How does a protein grip a surface where greasy side chains sit right beside charged and polar ones? Covering the first kind is favorable, but covering the second strips away water that must be replaced by suitable partners. That is the problem posed by this mostly helical site on bacterial ClpS, the adapter protein of the ATP-dependent Clp protease. Every structure and binding outcome here is a computational prediction, and none comes from an assay.

Here is the target: MGKNSTGSQSENLTVDQHKEKLQPPSMYKVLLNNDDYTPMEFVIDVLQKFFSYDIERATQLMLTVHYQGKAICGVFSAEVAETKVVQVNRYARENEHPLLCTLEKA

And here is the starting nanobody: EVQLVESGGGVVQPGGSLRLSCAASGFTSDDYLMAWYRQAAGIERELIASISRKGTPYYVDSVKGRFTISRDNSENTMYLQMNSLRAEDTGLYYCARLRLGRRLFYYWGQGTLVTVSS

Folding the sequences together gives this model.
Amino acid sequence: MGKNSTGSQSENLTVDQHKEKLQPPSMYKVLLNNDDYTPMEFVIDVLQKFFSYDIERATQLMLTVHYQGKAICGVFSAEVAETKVVQVNRYARENEHPLLCTLEKA
Amino acid sequence: EVQLVESGGGVVQPGGSLRLSCAASGFTSDDYLMAWYRQAAGIERELIASISRKGTPYYVDSVKGRFTISRDNSENTMYLQMNSLRAEDTGLYYCARLRLGRRLFYYWGQGTLVTVSS
């Protein structure tokens, strides 16, 4: 016995069924930028706290920031990337460090 | 006490290869990274590659694709395979061990000289 299809009714309206993804959303790189004053240990703390890196990987990325001038900490949707940037910069200023987190389109 | 001894440096022509070794003794069970640094004349030591205990490598852009860092846990030895060497690769190469945790602490080897010249 085949399924009786009552779903052929076309008059149902739900906000949840709206087609919203006709192309992939833009993604953004979140970066940390080197400066001469932010301690290495603080950069590691930021990487663990806001990007969920373990200590080994956070240390590798911190060294990249220090020796290469900047490092990509992750790639996120625009909304998430903006939130990460605001959170990190606020945290740095609360701890009296000039560390600068920025974003750029991936 | 942690001791690091580098070997494998020498004189090589541009385009040549060398393999550096770093023999480590006195290891603890602390979290750590191993790394290679390079110091050219008149310049501060600069990181060139690192490797985690799990073997995850990192390279600075200037050596990507030419250098390979690796480790052999059974011999407590880290390696740097350097290919396609260039004159700007000349310098004193240091092995480092970074003890991780609340404060970073570096243990350094004495260095091994690499000279890339025609």
């Amino acid at each position: 016995m085949g399924k009786n299809s009552t779903g052929s009714q076309s008059e149902n309206l739900t906000v949840d069924q709206h087609k919203e993804k006709l192309q992939p959303p833009s993604m953004y790189k979140v970066l940390l930028n080197n400066d001469d004053y932010t301690p290495m240990e603080f950069v590691i703390d930021v990487l663990q706290k806001f990007f969920s890196y373990d200590i080994e990987r956070a240390t590798q990325l911190m060294l990249t920031v220090h020796y290469q001038g900047k490092a990509i900490c992750g790639v996120f949707s625009a909304e998430v990337a903006e939130t990460k940037v605001v959170q990190v910069n606020r945290y740095a200023r609360e701890n009296e460090h000039p560390l600068l987190c920025t974003l750029e389109k991936a | 006490e942690v001791q690091l001894v580098e070997s494998g440096g020498g004189v090589v022509q541009p385009g040549g290869s060398l393999r550096l070794s770093c023999a480590a003794s006195g290891f603890t069970s602390d979290d750590y990274l191993m790394a290679w640094y390079r110091q050219a004349a008149g310049i501060e030591r600069e990181l060139i590659a690192s490797i985690s205990r799990k073997g995850t490598p990192y390279y600075v852009d200037s050596v990507k694709g030419r250098f390979t860092i690796s480790r052999d846990n059974s011999e407590n030895t880290m390696y740097l395979q350097m290919n396609s060497l260039r004159a700007e690769d000349t310098g004193l190469y240091y092995c480092a061990r970074l003890r991780l945790g609340r404060r970073l602490f570096y243990y350094w080897g004495q260095g091994t000289l690499v000279t890339v010249s025609s």

Residues are numbered sequentially along each chain, without an antibody scheme. All three of the binder's variable loops, CDR1, CDR2 and CDR3, meet the target, as does part of its framework. Each round mutates the best design so far, which we call the template.

## Round 1: S50T and I51L

We begin in CDR2, where binder Ser50 hydrogen-bonds to target Gln60 and Ile51 only grazes it. The pair is predicted to be neutral, so the template stays. Thr50 keeps the hydrogen bond, presumably because it also carries a hydroxyl, and Leu51 remains peripheral.

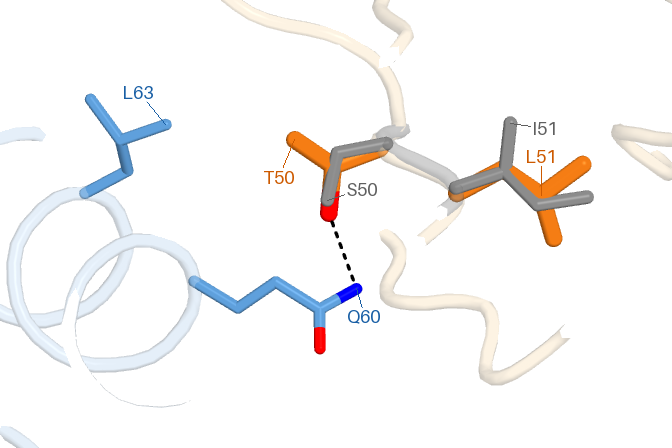
S50T and I51L beside target Gln60 and Leu63, with old side chains in gray, new ones in orange and target residues in blue. Here and below, any dashes link polar atoms that lie close in one sampled model; the text counts only contacts that most of the models share.

## Round 2: L100Y

Binder Leu100, in CDR3, rests against target Ile55, Glu56 and Thr59. With tyrosine there, the design is predicted to bind much more weakly and is set aside. No reliable bound structure emerges, so we can only infer that a rigid, hydroxyl-tipped ring suits this spot less well than leucine.

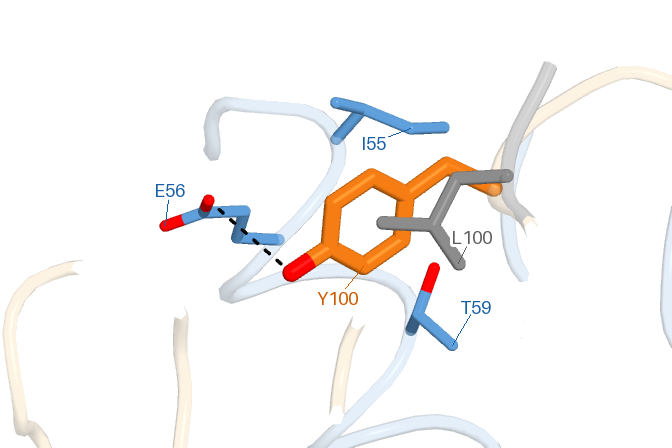
L100Y with target Ile55, Glu56 and Thr59.

## Round 3: L100N

Now the same leucine, lying against target Ile55, becomes asparagine, similar in size but polar. We expect a far weaker binder, and leucine stays. The variant's placement is uncertain, but an amide is plausibly a poor substitute for hydrocarbon beside an isoleucine.

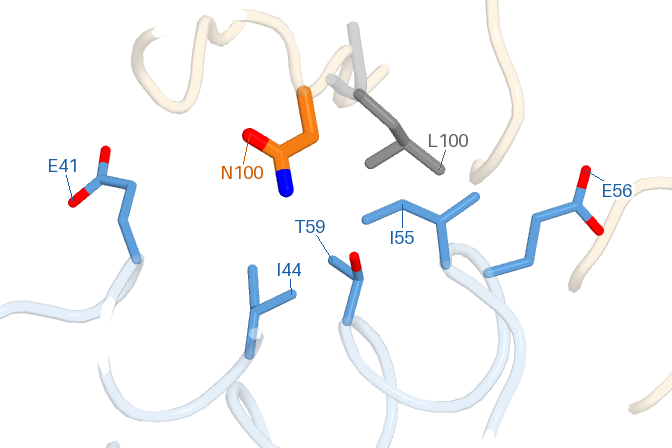
L100N among target Glu41, Ile44, Ile55, Glu56 and Thr59.

## Round 4: L100R and L104D

Two CDR3 leucines take on charges: Leu100, next to target Ile55, and Leu104, which contacts target Met40 and Ile44 and makes a backbone hydrogen bond with Glu41. The combination is predicted to be strongly deleterious and is dropped. There is no trustworthy pose to inspect. Burying charge against nonpolar groups is probably costly, though we cannot divide the blame.

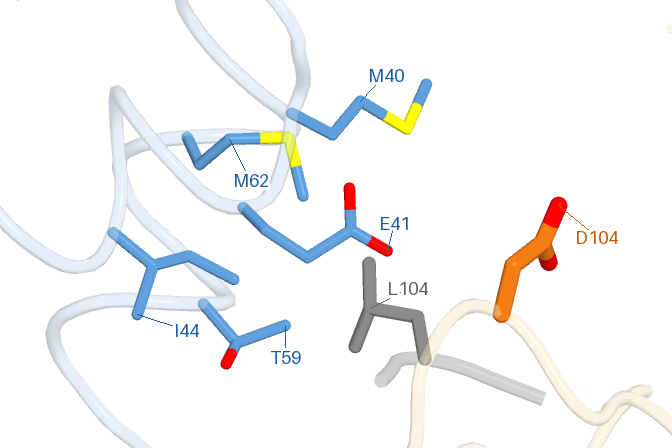
L104D, overlaid on the template's pose, near target Met40, Glu41 and Ile44.

## Round 5: Y32I

Over in CDR1, binder Tyr32 makes only glancing contact with target Glu56. The isoleucine variant is predicted to bind more tightly and becomes the template. Ile32 settles against target Ile55 and Thr59. The likely gain is that a compact, branched hydrocarbon meets nonpolar surface that the tyrosine leaves unused.

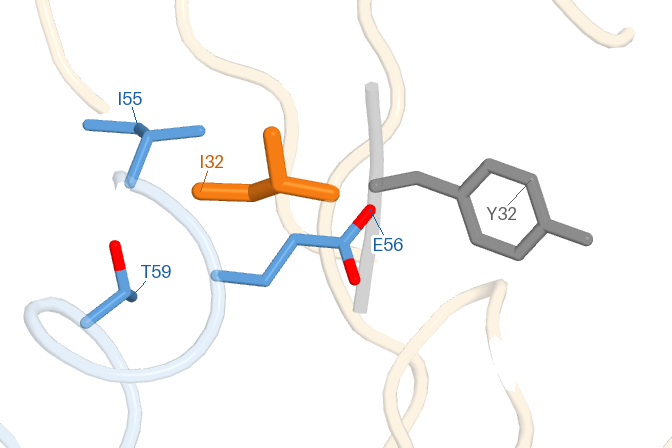
Y32I with target Ile55, Glu56 and Thr59.

## Round 6: I32V and L33V

What if both CDR1 neighbors lose a carbon? Binder Ile32 touches target Ile55 and Thr59, while Leu33 touches target Thr59 and Gln60. The result is expected to be a weaker binder and is not kept. The valines reach the same partners, and binder Arg53 even gains a backbone hydrogen bond to target Glu56. Perhaps the shorter side chains fill the space less snugly.

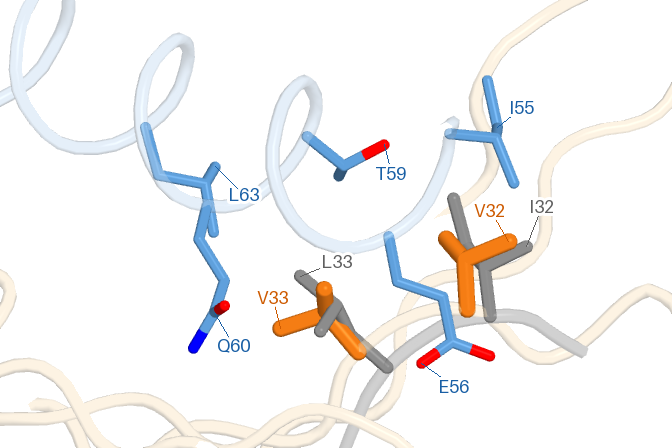
I32V and L33V facing target Ile55, Thr59 and Gln60.

## Round 7: L100W and Y106L

In this template's CDR3, Leu100 contacts just target Ile55, and Tyr106 brushes target Leu63 and Tyr67. Together the mutations are predicted to be deleterious, and neither survives. Trp100 spreads across target Glu41, Ile44 and Ile55, but Leu106 finds no lasting partner, and binder Tyr58 loses its hydrogen bond to target Thr64. Those losses may outweigh the broader contact.

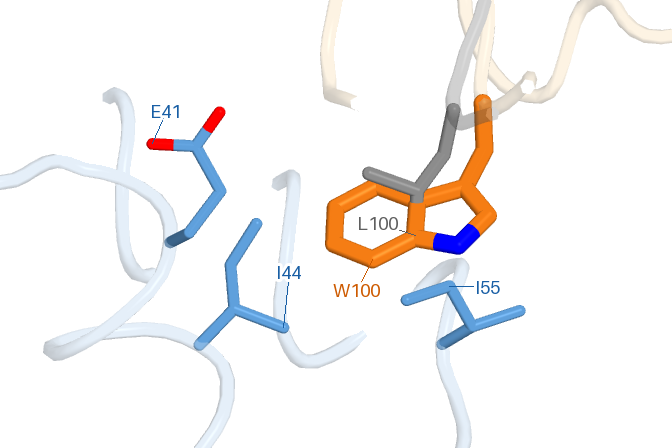
L100W beside target Glu41, Ile44 and Ile55.

## Round 8: R53S and Y106D

Both binder positions are now at the margins, with CDR2's Arg53 skimming target Glu56 and Tyr106 skimming target Leu63 and Tyr67. This design is predicted to bind far more weakly, so we discard it. It cannot be placed with confidence. Removing a positive charge and adding a negative one may disfavor a site bearing several acidic residues.

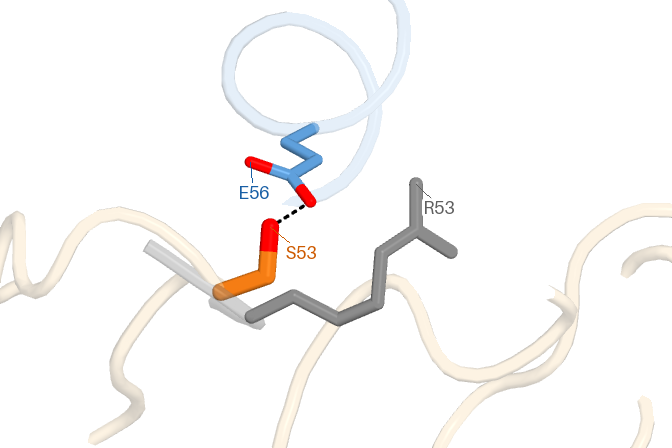
R53S with target Glu56.

## Round 9: S50D and L104V

Binder Ser50 hydrogen-bonds to target Gln60, and Leu104 holds target Glu41 through a backbone hydrogen bond. A much weaker binder is expected from these mutations, and the template stands. With the pose unresolved, we have two suspects: a carboxylate buried in CDR2, and a beta-branched valine that could distort CDR3.

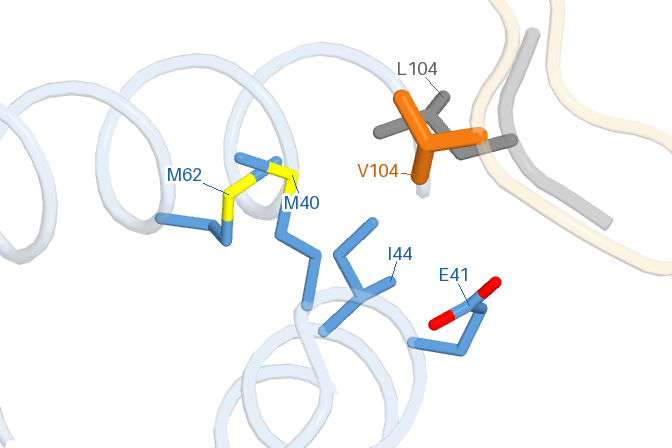
L104V near target Met40, Glu41, Ile44 and Met62.

## Round 10: R103F

Binder Arg103, in CDR3, sits just within reach of target Glu41. Phenylalanine here is predicted to be deleterious, so arginine remains. The ring does lie against Glu41, but it probably offers a carboxylate less than a nearby positive charge does. More contact need not mean better chemistry.

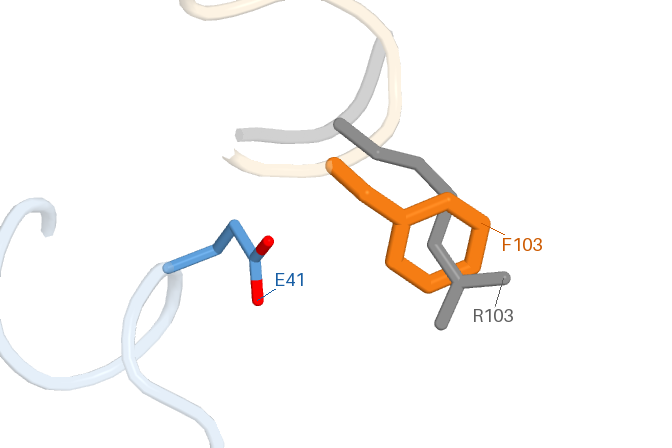
R103F next to target Glu41.

## Round 11: S52K and L104M

In CDR2, Ser52 nestles against target Glu56 and hydrogen-bonds to it, while binder Leu104 has its backbone bond to target Glu41. The double mutant is predicted to bind much more weakly and is left behind. Its bound geometry is unclear. Lysine might seem a natural partner for glutamate, but it may not fit where serine does, and the flexible methionine could also contribute.

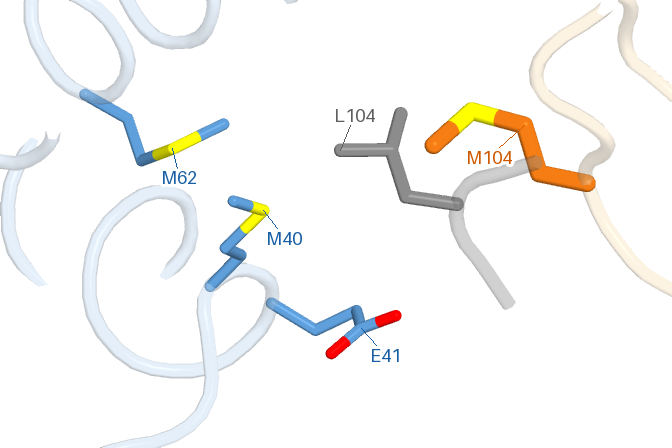
L104M, superimposed on the template's pose, with target Met40, Glu41 and Met62.

## Round 12: Y106K

Here binder Tyr106, lightly touching target Leu63 and Tyr67, changes alone. We expect a weaker binder, and tyrosine is retained. Lys106 does form a hydrogen bond to target Tyr67, but that apparently fails to repay swapping a ring for a charge beside nonpolar surface.

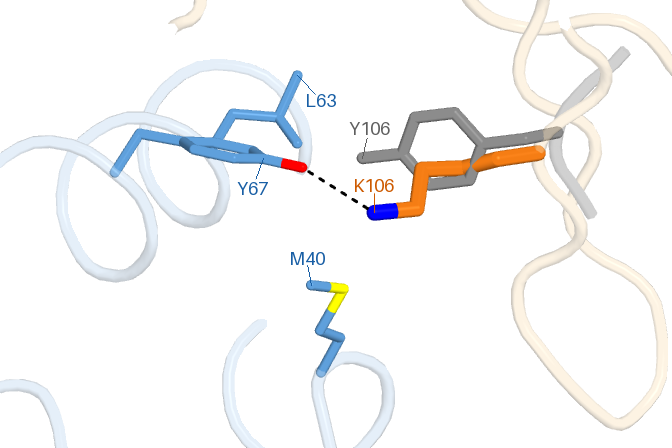
Y106K with target Met40, Leu63 and Tyr67.

## Round 13: L33Y and K54H

Binder Leu33 lies against target Thr59 and Gln60, and Lys54, in CDR2, grazes target Asp54 and Glu56. The pair is predicted to be severely deleterious and goes no further. No dependable complex is obtained. Tyrosine may crowd the helix, histidine may forfeit attraction to the acidic residues, or both may happen.

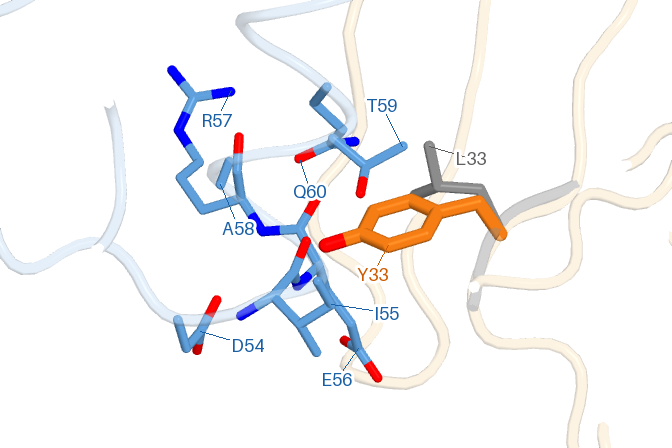
L33Y, laid onto the template's pose, along the target stretch from Asp54 to Gln60.

## Round 14: S50A and T56N

Both of these CDR2 residues hydrogen-bond to target Gln60, Thr56 by a backbone interaction. The variant is expected to be a far weaker binder, leaving the template unchanged. Its pose is too doubtful to read. Alanine lacks the hydroxyl that serine and threonine share, which is a plausible cause, though asparagine's part is not separated.

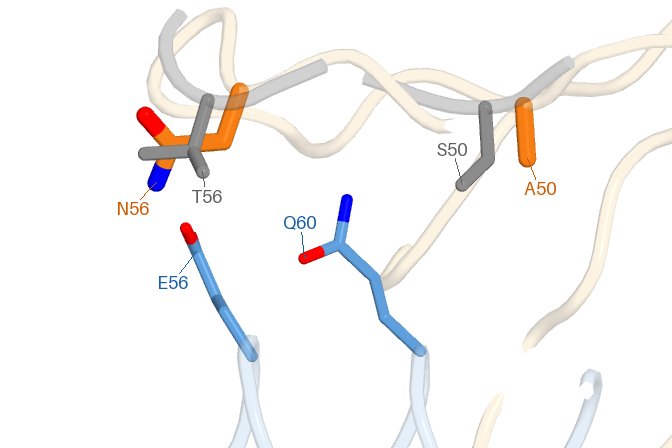
S50A and T56N beside target Glu56 and Gln60.

## Round 15: T56Y and Y106F

Binder Thr56, with its backbone bond to target Gln60, becomes aromatic, while Tyr106, at the edge of target Leu63 and Tyr67, sheds its hydroxyl. These mutations are predicted to be beneficial, and both enter the template. Tyr56 keeps the backbone bond and leans on target Arg57. Phe106 contacts target Met40 and Leu63, and binder Leu33 now reaches Leu63 too. Better packing probably explains the gain, but neither mutation can claim it alone.

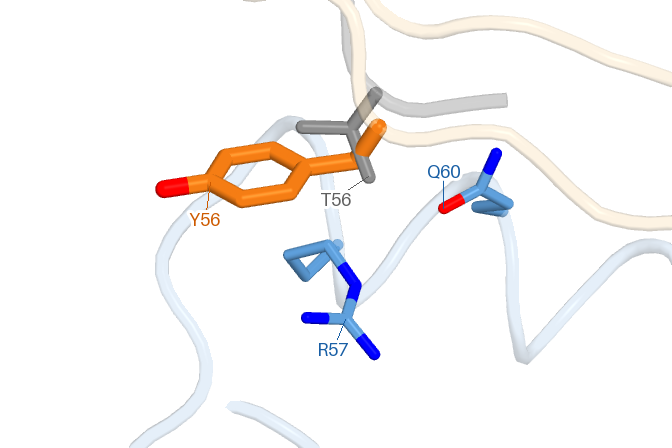
T56Y with target Arg57 and Gln60.

## Round 16: P57M and F105Q

Binder Pro57, in CDR2, scarcely meets target Gln60, and Phe105, in CDR3, has no persistent target contact. The new design is predicted to bind more tightly and takes over as the template. Neither new residue adds a contact itself. Instead, binder Tyr56 gains a hydrogen bond to target Asp54 and packing against Glu56, and binder Leu104 presses on target Glu41, while framework Val60 leaves target Gln68. The effect may be indirect, through resettling of the loops.

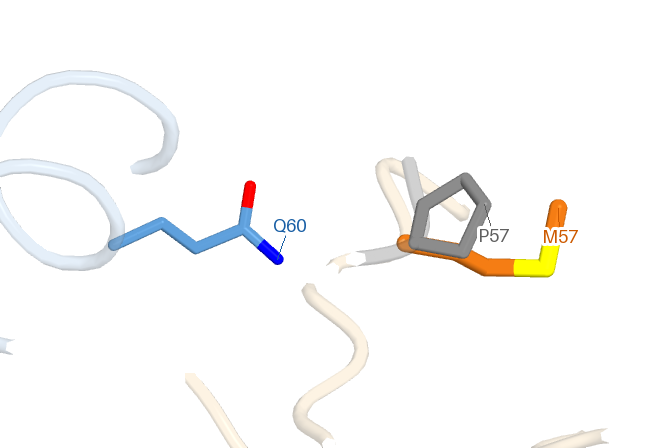
P57M near target Gln60.

## Round 17: G101R

Binder Gly101, in CDR3, has no regular partner on the target. Arginine is predicted to be neutral and is not adopted. It likewise makes no sustained contact, and a new hydrogen bond from framework Tyr37 to target Tyr67 brings no evident advantage.

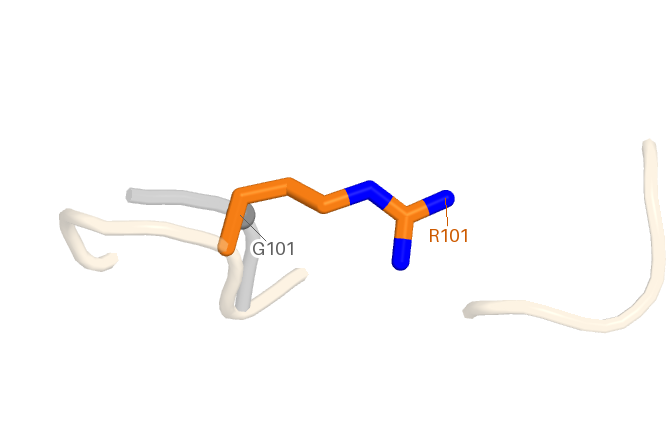
G101R, with no target residue close enough to be drawn.

## What this target asks of a binder

The best design overall carries Y32I, T56Y, P57M, F105Q and Y106F. It has a confidently modelled interface and is predicted to bind far more tightly than the starting nanobody.

Its sequence is: EVQLVESGGGVVQPGGSLRLSCAASGFTSDDILMAWYRQAAGIERELIASISRKGYMYYVDSVKGRFTISRDNSENTMYLQMNSLRAEDTGLYYCARLRLGRRLQFYWGQGTLVTVSS

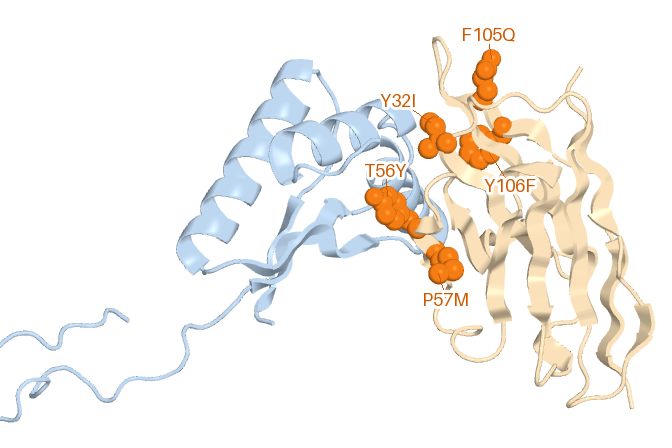
The whole final complex, with the target in pale blue, the binder in pale orange and side chains that differ from the start as orange spheres.

The predictions favor well-fitted hydrophobic side chains over the target's nonpolar surface. Binder Ile32 and Leu33 cover target Ile55, Thr59 and Leu63. Binder Leu98, Leu104 and Phe106 together cover target Met40 and Leu63, with Leu104 also making the backbone bond to target Glu41. Framework Tyr37 and Leu47 meet target Tyr67. Leucine is also favored at binder position 100, although it is not among the final design's main contacts.

For the polar surface, the predictions favor hydrogen-bonding and charged partners in CDR2. That means a small hydroxyl side chain at position 50 for target Gln60, serine at 52 for target Glu56, and lysine at 54 for a salt bridge to target Asp54. Binder Tyr56 spans target Asp54, Glu56 and Arg57, while binder Tyr58 lies over target Gln60 and Thr64.

They disfavor tyrosine or asparagine at binder position 100, lysine at 106 and phenylalanine in place of Arg103. Less certainly, since the evidence comes from paired mutations, they argue against shrinking positions 32 and 33, enlarging 33 or 52, replacing Leu104, removing the hydroxyl at 50, or making the binder more negative opposite this acidic site.